# Fitting a minibinder to a Lentisphaera IIA protein

How does a small protein cover a surface where oily side chains, charged groups and exposed backbone lie side by side? Burying hydrocarbon is generally favorable, but a polar group that loses its water usually needs a new partner. That is the problem posed by this site on the putative nitrogen regulatory IIA protein (Enzyme IIA-ntr) from Lentisphaera.

The target sequence: MNLINYIDRQRVIFLEANEINSALEEMVEASREKVNNSDNFLQALINREELMSTGFGFGIAYPHAKTPDIDEFFITIGISKAGIDWKSFDQKDAQLIFMIGGPDGQQDIYLKLLAGLSSFLKNSQLHDQLTNFCEDIDSFYQFIVKNLN

The starting design, a 69-residue minibinder: MTVQERIEEFLKILRELAKTNSFAKLTLEVFQEMLKTYDPNSPADNSKLVHLIPDMSEMVKEEVEKAAQ

Backbone model:
């Protein structure tokens, strides 16, 4: 599974929001070309967060949801320099947010995407360089391309 | 419930369902692969599994329900 195939530099954005739902709104807006009904996808993301927050820890979150209004799986990345309380186990605010969207079907692809991304989020270089990546989006994207290929 | 107890409980569920459901079998294989490098003393490893078990459980439930219809 090559996760880089789901990422697009145009969907790597800086966030202005200071709480989860507003951050999801910004990220869904950045994903409009991938989503046929933005309100439905936003609601699906909010519903998933209510089940169990997607704060990974280490300054990272990975909100995810499926909806019939998406044709193809995609990843959108949000960067919050200030950080957002994503209810993480370590109580660190999330500064790097990986959002997965996809169609209702294709459970095998969704499973592999979630497992693959979750494995990548354990990367200690990602954790150690989080501040630098928040200040240098091109350096972050080069790291992503190198490590998700 | 501890992370270890959640893992063992989910493995028991997956092993039983994998006998008759191909998606449950795929899920078991993916989960077992993740467990090969699992360190119970690693907060990152624990976080990874705690967040994925609910998603995997929901996907397996959906596929089992479809097969029963």
């Amino acid at each position: 599974m090559n996760l880089i195939n789901y990422i697009d530099r145009q969907r790597v954005i800086f966030l202005e929001a200071n709480e989860i739902n507003s951050a999801l709104e910004e990220m869904v807006e950045a994903s409009r070309e991938k989503v046929n009904n933005s309100d439905n996808f936003l609601q699906a993301l909010i519903n998933r967060e209510e089940l169990m927050s997607t704060g990974f820890g280490f300054g990272i979150a990975y909100p995810h949801a499926k909806t019939p209004d998406i044709d193809e799986f995609f990843i959108t990345i949000g960067i919050s320099k200030a950080g957002i309380d994503w209810k993480s186990f370590d109580q660190k605010d999330a500064q790097l947010i990986f959002m997965i969207g996809g169609p209702d079907g294709q459970q095998d692809i969704y499973l592999k995407l979630l497992a693959g991304l979750s494995s990548f989020l354990k990367n200690s270089q990602l954790h150690d360089q989080l501040t630098n990546f928040c200040e240098d989006i091109d350096s972050f994207y080069q790291f992503i391309v190198k490590n998700l290929n | 419930m501890t992370v270890q107890e959640r893992i063992e409980e989910f493995l028991k569920i997956l092993r039983e369902l994998a006998k008759t459901n191909s998606f449950a079998k795929l899920t078991l294989e993916v989960f077992q692969e993740m467990l090969k490098t699992y360190d119970p003393n690693s907060p990152a490893d624990n976080s990874k599994l705690v967040h994925l078990i609910p998603d995997m459980s929901e996907m397996v439930k959906e596929e089992v329900e479809k097969a029963a219809q």

Every interface here is generated by a model, and every effect on binding is predicted from those structures rather than measured. Each mutant is made from the running best and compared with it, beginning with the starting design.

## The late turns of helix 3

Binder Glu62, in helix 3, hydrogen-bonds to Gln107 on a target helix. Would you expect Glu62 to Tyr to help the binder engage the target?

No, it is predicted to hinder engagement severely. The mutant has no reliable modelled position on the target, so its contacts cannot be read. A bulky ring may be unable to put a polar group where the flexible glutamate does.

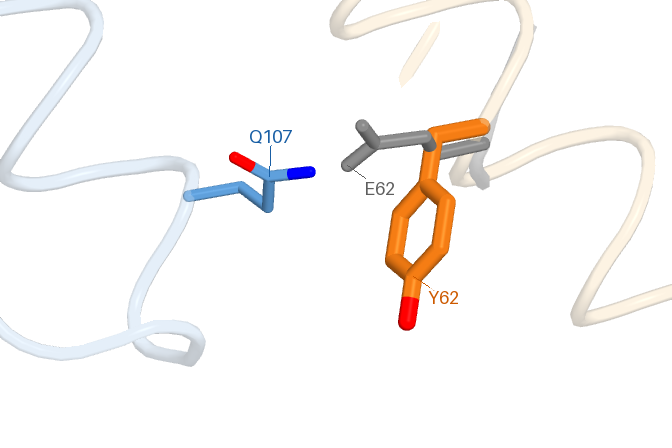
Binder Glu62 to Tyr, laid onto the earlier design's pose near target Gln107, with the old side chain gray, the new one orange and the target blue. Here and below, any dashes link polar atoms that lie close in one sampled model; a bond that most other predictions lack is treated as absent in the text.

Glu62 to Asp keeps the charge of the side chain that bonds to target Gln107 but shortens it by one carbon. Is this mutant worth pursuing?

No, its predicted binding is far worse. Asp62 only grazes Gln107, and binder Ser47 and His51 lose their respective hydrogen bonds to the backbone of target Phe56 and Gly55, although other contacts appear. Reach seems to matter here, and charge alone cannot stand in for it.

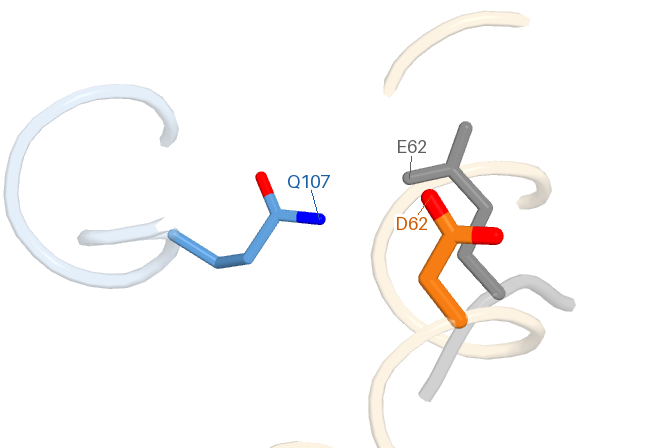
Binder Glu62 to Asp, beside target Gln107.

## The start of helix 3 and the margins of the interface

Early in helix 3, binder Ala44 rests against target Phe58 and Lys122. Would Ala44 to Arg hurt how the binder sticks?

Yes, it is predicted to hurt. Arginine keeps both neighbors, reaches target Ser124 and hydrogen-bonds to target His127, while binder Pro43 loses contact with target Phe89. Placing a positive charge beside Lys122 may cost more than the added contacts return.

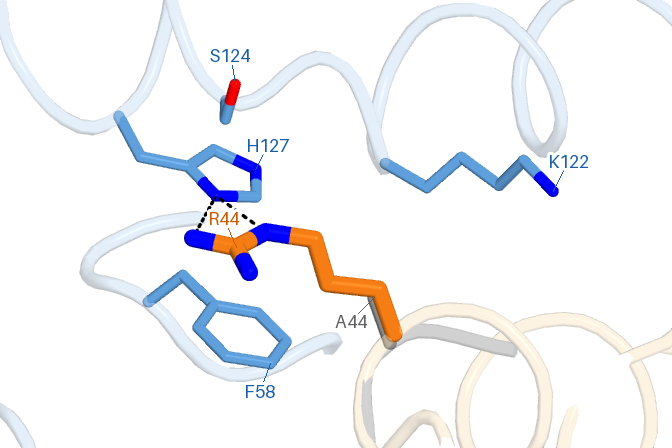
Binder Ala44 to Arg, with target Phe58, Lys122, Ser124 and His127.

On helix 2, binder Met34 just brushes target Ala115. Is Met34 to Leu likely to be harmful?

No, it is predicted to be beneficial, and this mutant becomes the running best. Leu34 makes only glancing contact with target Ala115 and Ser119. Elsewhere, binder His51 gains packing against target Met52 and loses it against Gly55, and binder Pro54 parts from Met52. These contacts do not explain the gain; perhaps leucine helps the binder's own helices settle together.

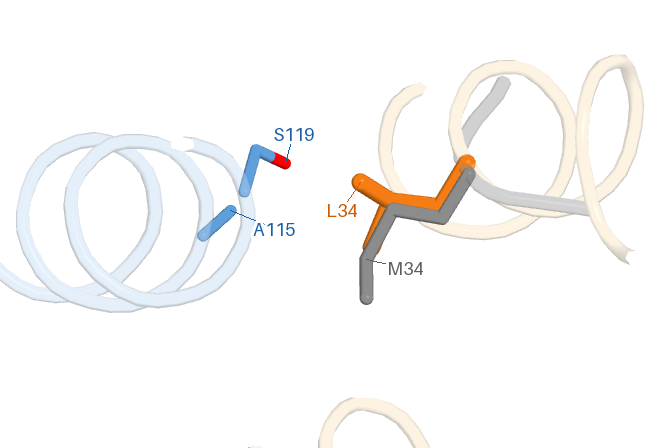
Binder Met34 to Leu, with target Ala115 and Ser119.

Binder Glu58, in helix 3, has no consistent partner on the target. Should we prioritize Glu58 to Leu when choosing which binders to make?

There is no particular reason to, since predicted binding is about the same. Leucine finds no lasting contact either, and a hydrophobic side chain presumably offers little with nothing to lie against. Glu58 stays.

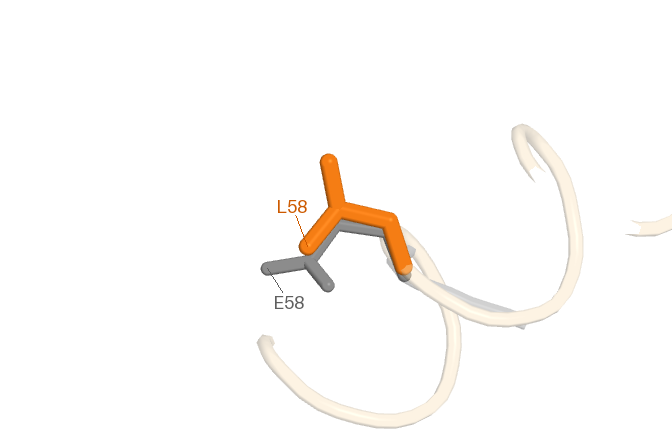
Binder Glu58 to Leu, with no target residue near enough to draw.

## Along the binding face of helix 3

Binder Asp45 forms a salt bridge with target Lys122. Would you expect Asp45 to Trp to help engagement?

No, the prediction is a large loss. Tryptophan lies against target Phe56 and Lys122 but cannot pair charges with the lysine. Among other shifts, binder Ala44 leaves Lys122 and binder Ser47 loses its hydrogen bond to the Phe56 backbone. Aromatic surface appears a poor substitute for the salt bridge.

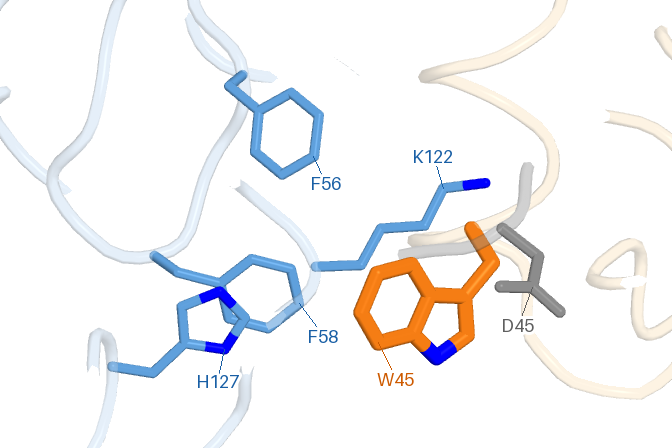
Binder Asp45 to Trp, with target Phe56, Phe58, Lys122 and His127.

Binder Met59 nestles among target Gln107, Tyr110 and Leu111. Is the Met59 to Leu mutant worth pursuing?

Not for binding, which is computed to be essentially unchanged, so Met59 stays. Leucine gives up Gln107 but keeps Tyr110 and Leu111, suggesting that these hydrophobic neighbors are the more useful ones for this position.

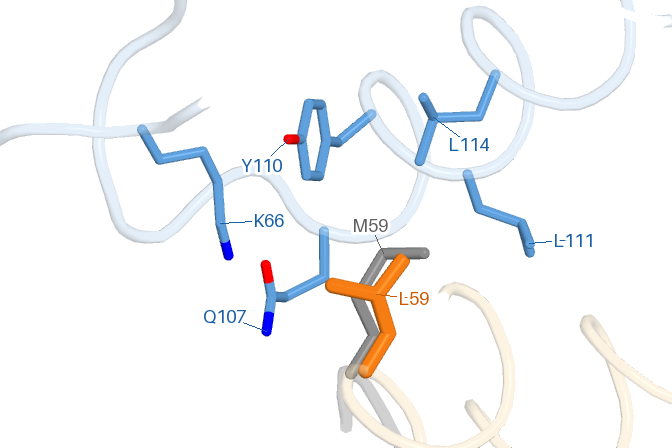
Binder Met59 to Leu, with target Lys66, Gln107, Tyr110, Leu111 and Leu114.

In the running best, binder Val50 only skims Met52 in a target loop. Would Val50 to Ile hurt how the binder sticks?

No, no real effect is predicted. The extra carbon brings fuller contact with Met52, but that contact seems to be worth little, and valine is retained.

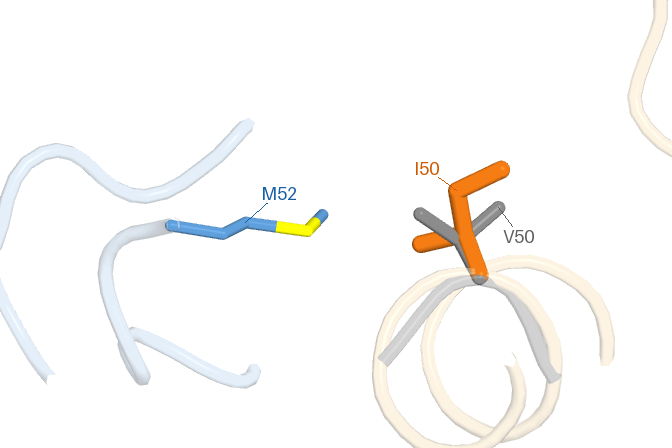
Binder Val50 to Ile, beside target Met52.

Binder Lys48 lies against target Phe56, Ser118, Ser119 and the similarly charged Lys122, and it hydrogen-bonds to Ser119. Is Lys48 to Met likely to be harmful?

No, predicted binding improves, and Met48 joins Leu34 in the running best. Methionine keeps the same neighbors while dropping both the hydrogen bond and the charge. Its unbranched chain resembles the hydrocarbon stem of lysine, so it probably preserves the fit while relieving repulsion from Lys122, a relief that seems to outweigh the lost bond.

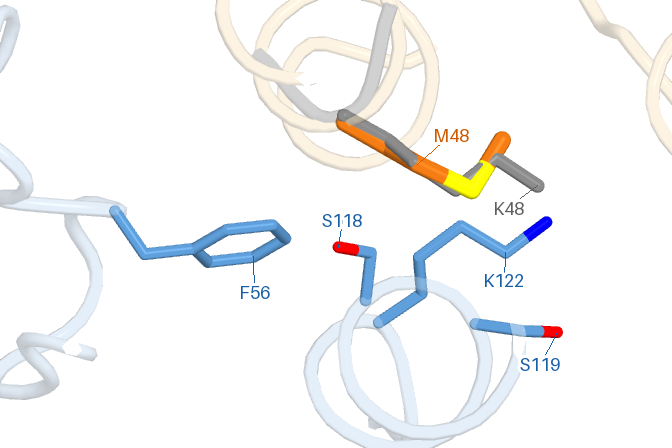
Binder Lys48 to Met, with target Phe56, Ser118, Ser119 and Lys122.

With Met48 in place, binder Met59 still meets target Gln107, Tyr110 and Leu111. Should we prioritize Met59 to Leu in this new background?

Nothing argues for it, as modelled binding again holds level. Leucine once more keeps only Tyr110 and Leu111, which seem to accept either hydrophobic side chain. The replacement is not carried forward.

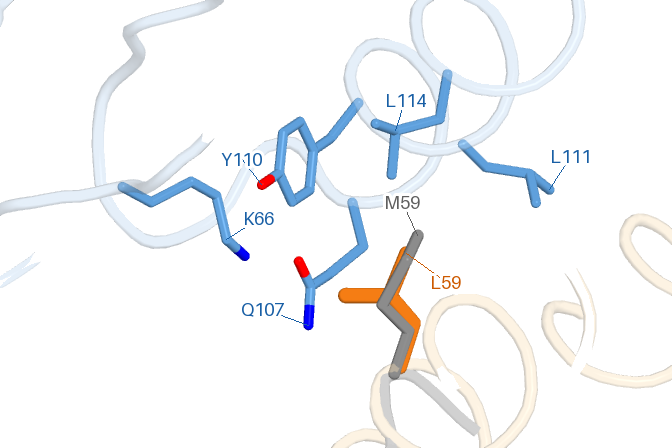
Binder Met59 to Leu in the Met48 background, with target Lys66, Gln107, Tyr110, Leu111 and Leu114.

Return to binder Asp45, still paired with target Lys122. Would you expect Asp45 to Arg to help the binder engage?

No, it is predicted to hinder engagement greatly. Arginine finds no stable partner, binder Ala44 loses Lys122, and binder Ser47 and His51 each lose a contact with the target loop. Like tryptophan, arginine removes the salt bridge, which is the likely common cause, and it may repel the lysine as well.

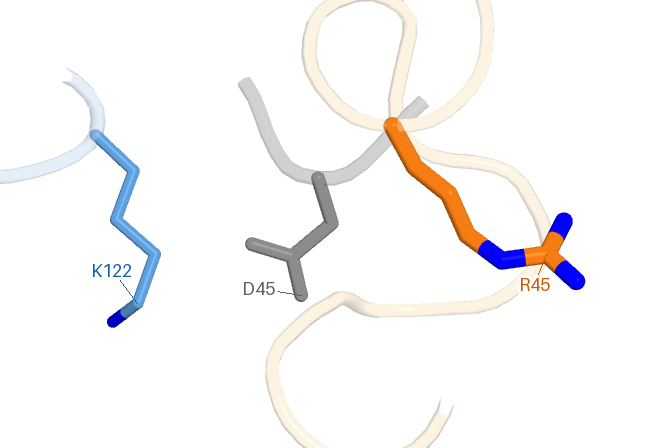
Binder Asp45 to Arg, near target Lys122.

Binder His51 touches target Met52 and Tyr62 and hydrogen-bonds to the backbone of target Ser53 and Gly55. Is His51 to Lys worth pursuing?

Not for binding, which is predicted to stay about the same. Lysine keeps Met52, Tyr62 and the Ser53 bond, while the Gly55 bond goes, as does the packing of binder Ser47 against target Phe56. Another donor able to reach the loop backbone apparently suffices. His51 stays.

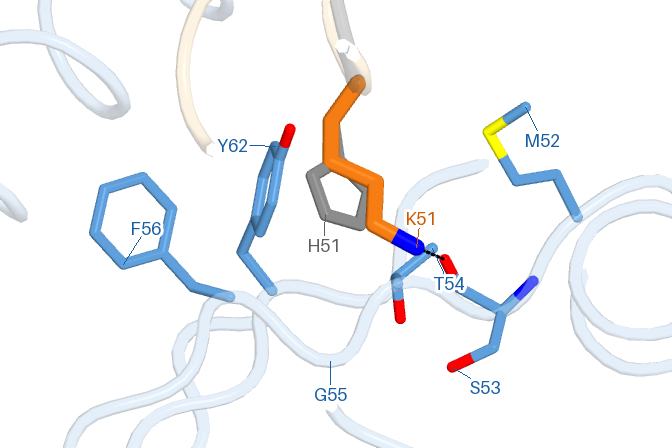
Binder His51 to Lys, with target Met52, Ser53, Thr54, Gly55, Phe56 and Tyr62.

Binder Glu62 still hydrogen-bonds to target Gln107. Would Glu62 to Gln, which keeps the length and removes the charge, hurt how the binder sticks?

No, the model predicts no real effect, and Glu62 stays. Glutamine preserves the hydrogen bond. Taken with tyrosine and aspartate, this suggests that the position needs a slender side chain with a polar tip at the proper distance, charged or not.

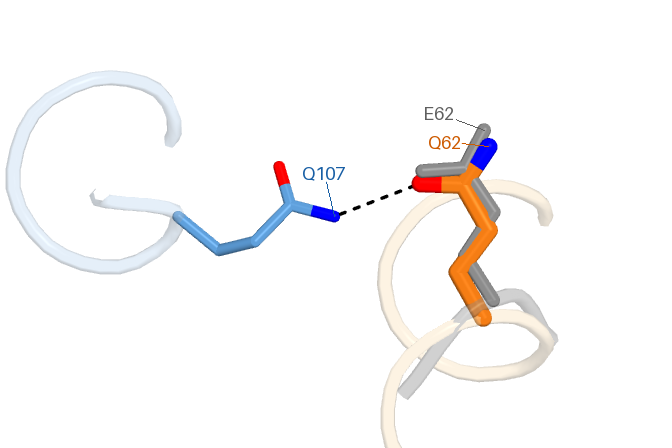
Binder Glu62 to Gln, beside target Gln107.

## Nonpolar contacts with the target's helix and loops

On helix 2, binder Phe23 leans against target Gln107 and Leu111. Is Phe23 to Asn likely to be harmful?

Yes, it is predicted to be very harmful. Asparagine loses Leu111 and scarcely reaches Gln107. Binder Leu26, Thr27 and Leu52 also part from target Lys112, Leu111 and Ser118, respectively, though some loop contacts are gained. A small polar side chain probably cannot replace the ring's cover over this hydrophobic patch.

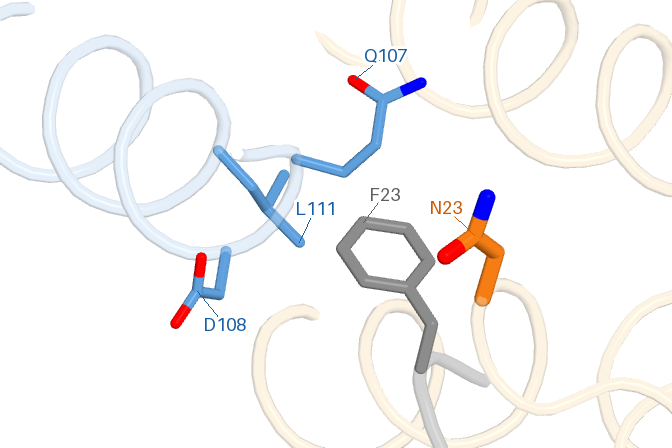
Binder Phe23 to Asn, with target Gln107, Asp108 and Leu111.

Binder Val50, in helix 3, remains in light contact with target Met52. Should we prioritize Val50 to Ala?

There is no reason to, because computed binding hardly moves, and valine stays. Alanine also just brushes Met52. With both a larger and a smaller side chain tolerated, this position appears to contribute little.

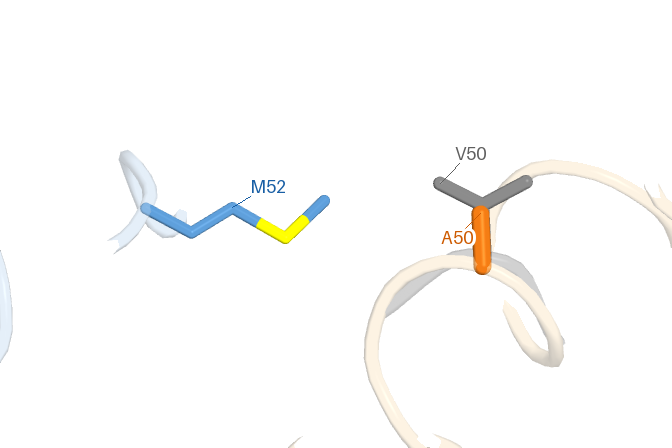
Binder Val50 to Ala, beside target Met52.

Binder Pro43, at the start of helix 3, meets Phe89 in a target loop. Would you expect Pro43 to Leu to help engagement?

No, predicted engagement seems unaffected, so proline remains. Leucine keeps the Phe89 contact, and binder Asp45 gains some packing against target Lys122. Either nonpolar side chain appears adequate beside this ring.

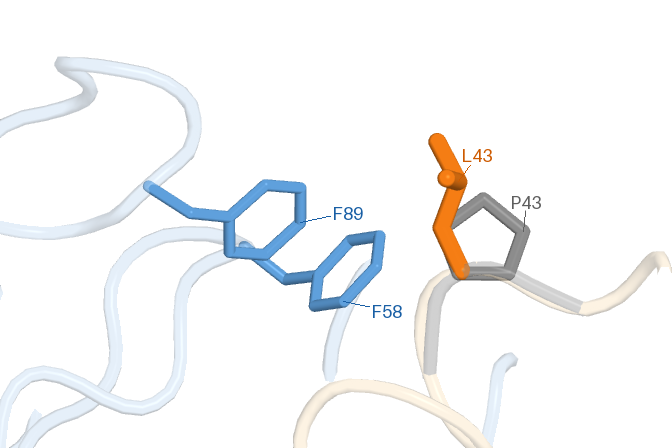
Binder Pro43 to Leu, with target Phe58 and Phe89.

Midway along helix 3, binder Met56 sits against target Leu111. Is the Met56 to Glu mutant worth pursuing?

No, it is predicted to bind far worse. No dependable bound arrangement emerges, so there are no new contacts to interpret. A plausible reason is that the carboxylate would have to shed water beside a leucine that offers neither a charge nor a side-chain hydrogen bond in return.

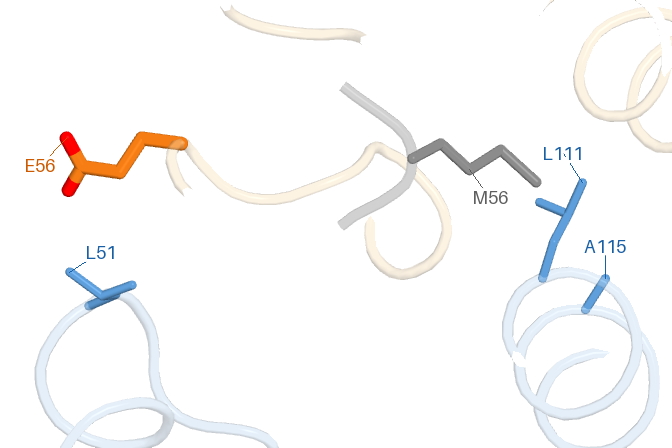
Binder Met56 to Glu, laid onto the earlier design's pose, with target Leu51, Leu111 and Ala115.

## The whole interface

The best design overall carries Met34 to Leu and Lys48 to Met. It is predicted to bind far better than the starting design, and its interface is modelled with confidence.

Its sequence: MTVQERIEEFLKILRELAKTNSFAKLTLEVFQELLKTYDPNSPADNSMLVHLIPDMSEMVKEEVEKAAQ

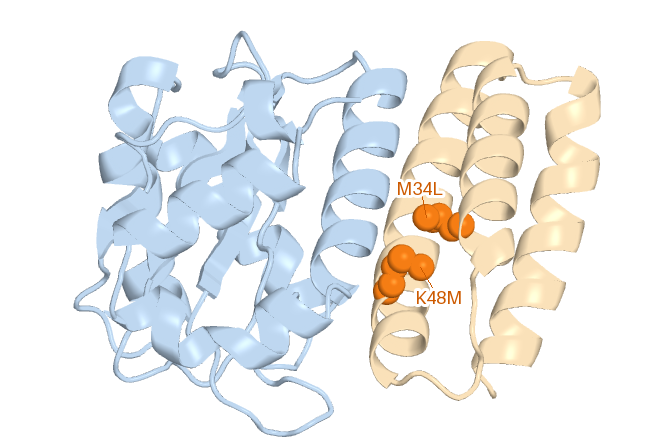
The final complex, with the target pale blue, the binder pale orange, and the replaced side chains, binder Leu34 and Met48, as orange spheres.

So what does this target want from a binder? The predictions favor hydrophobic cover around target Leu111, supplied by binder Phe23 and Met56, with methionine or leucine at position 59. Near target Lys122, they favor an acid at binder position 45, uncharged methionine over lysine at 48, and small alanine over arginine at 44. Binder position 62 does best with glutamate or glutamine reaching target Gln107, while 51 can meet the loop backbone with histidine or lysine. Leucine is preferred at binder position 34 for reasons the contacts leave open, and 43, 50 and 58 tolerate the replacements tried.

The predictions argue against positive charge beside target Lys122, giving up the salt bridge to it, trading the hydrophobic side chains over target Leu111 for polar ones, and putting a shorter or much bulkier side chain at binder position 62.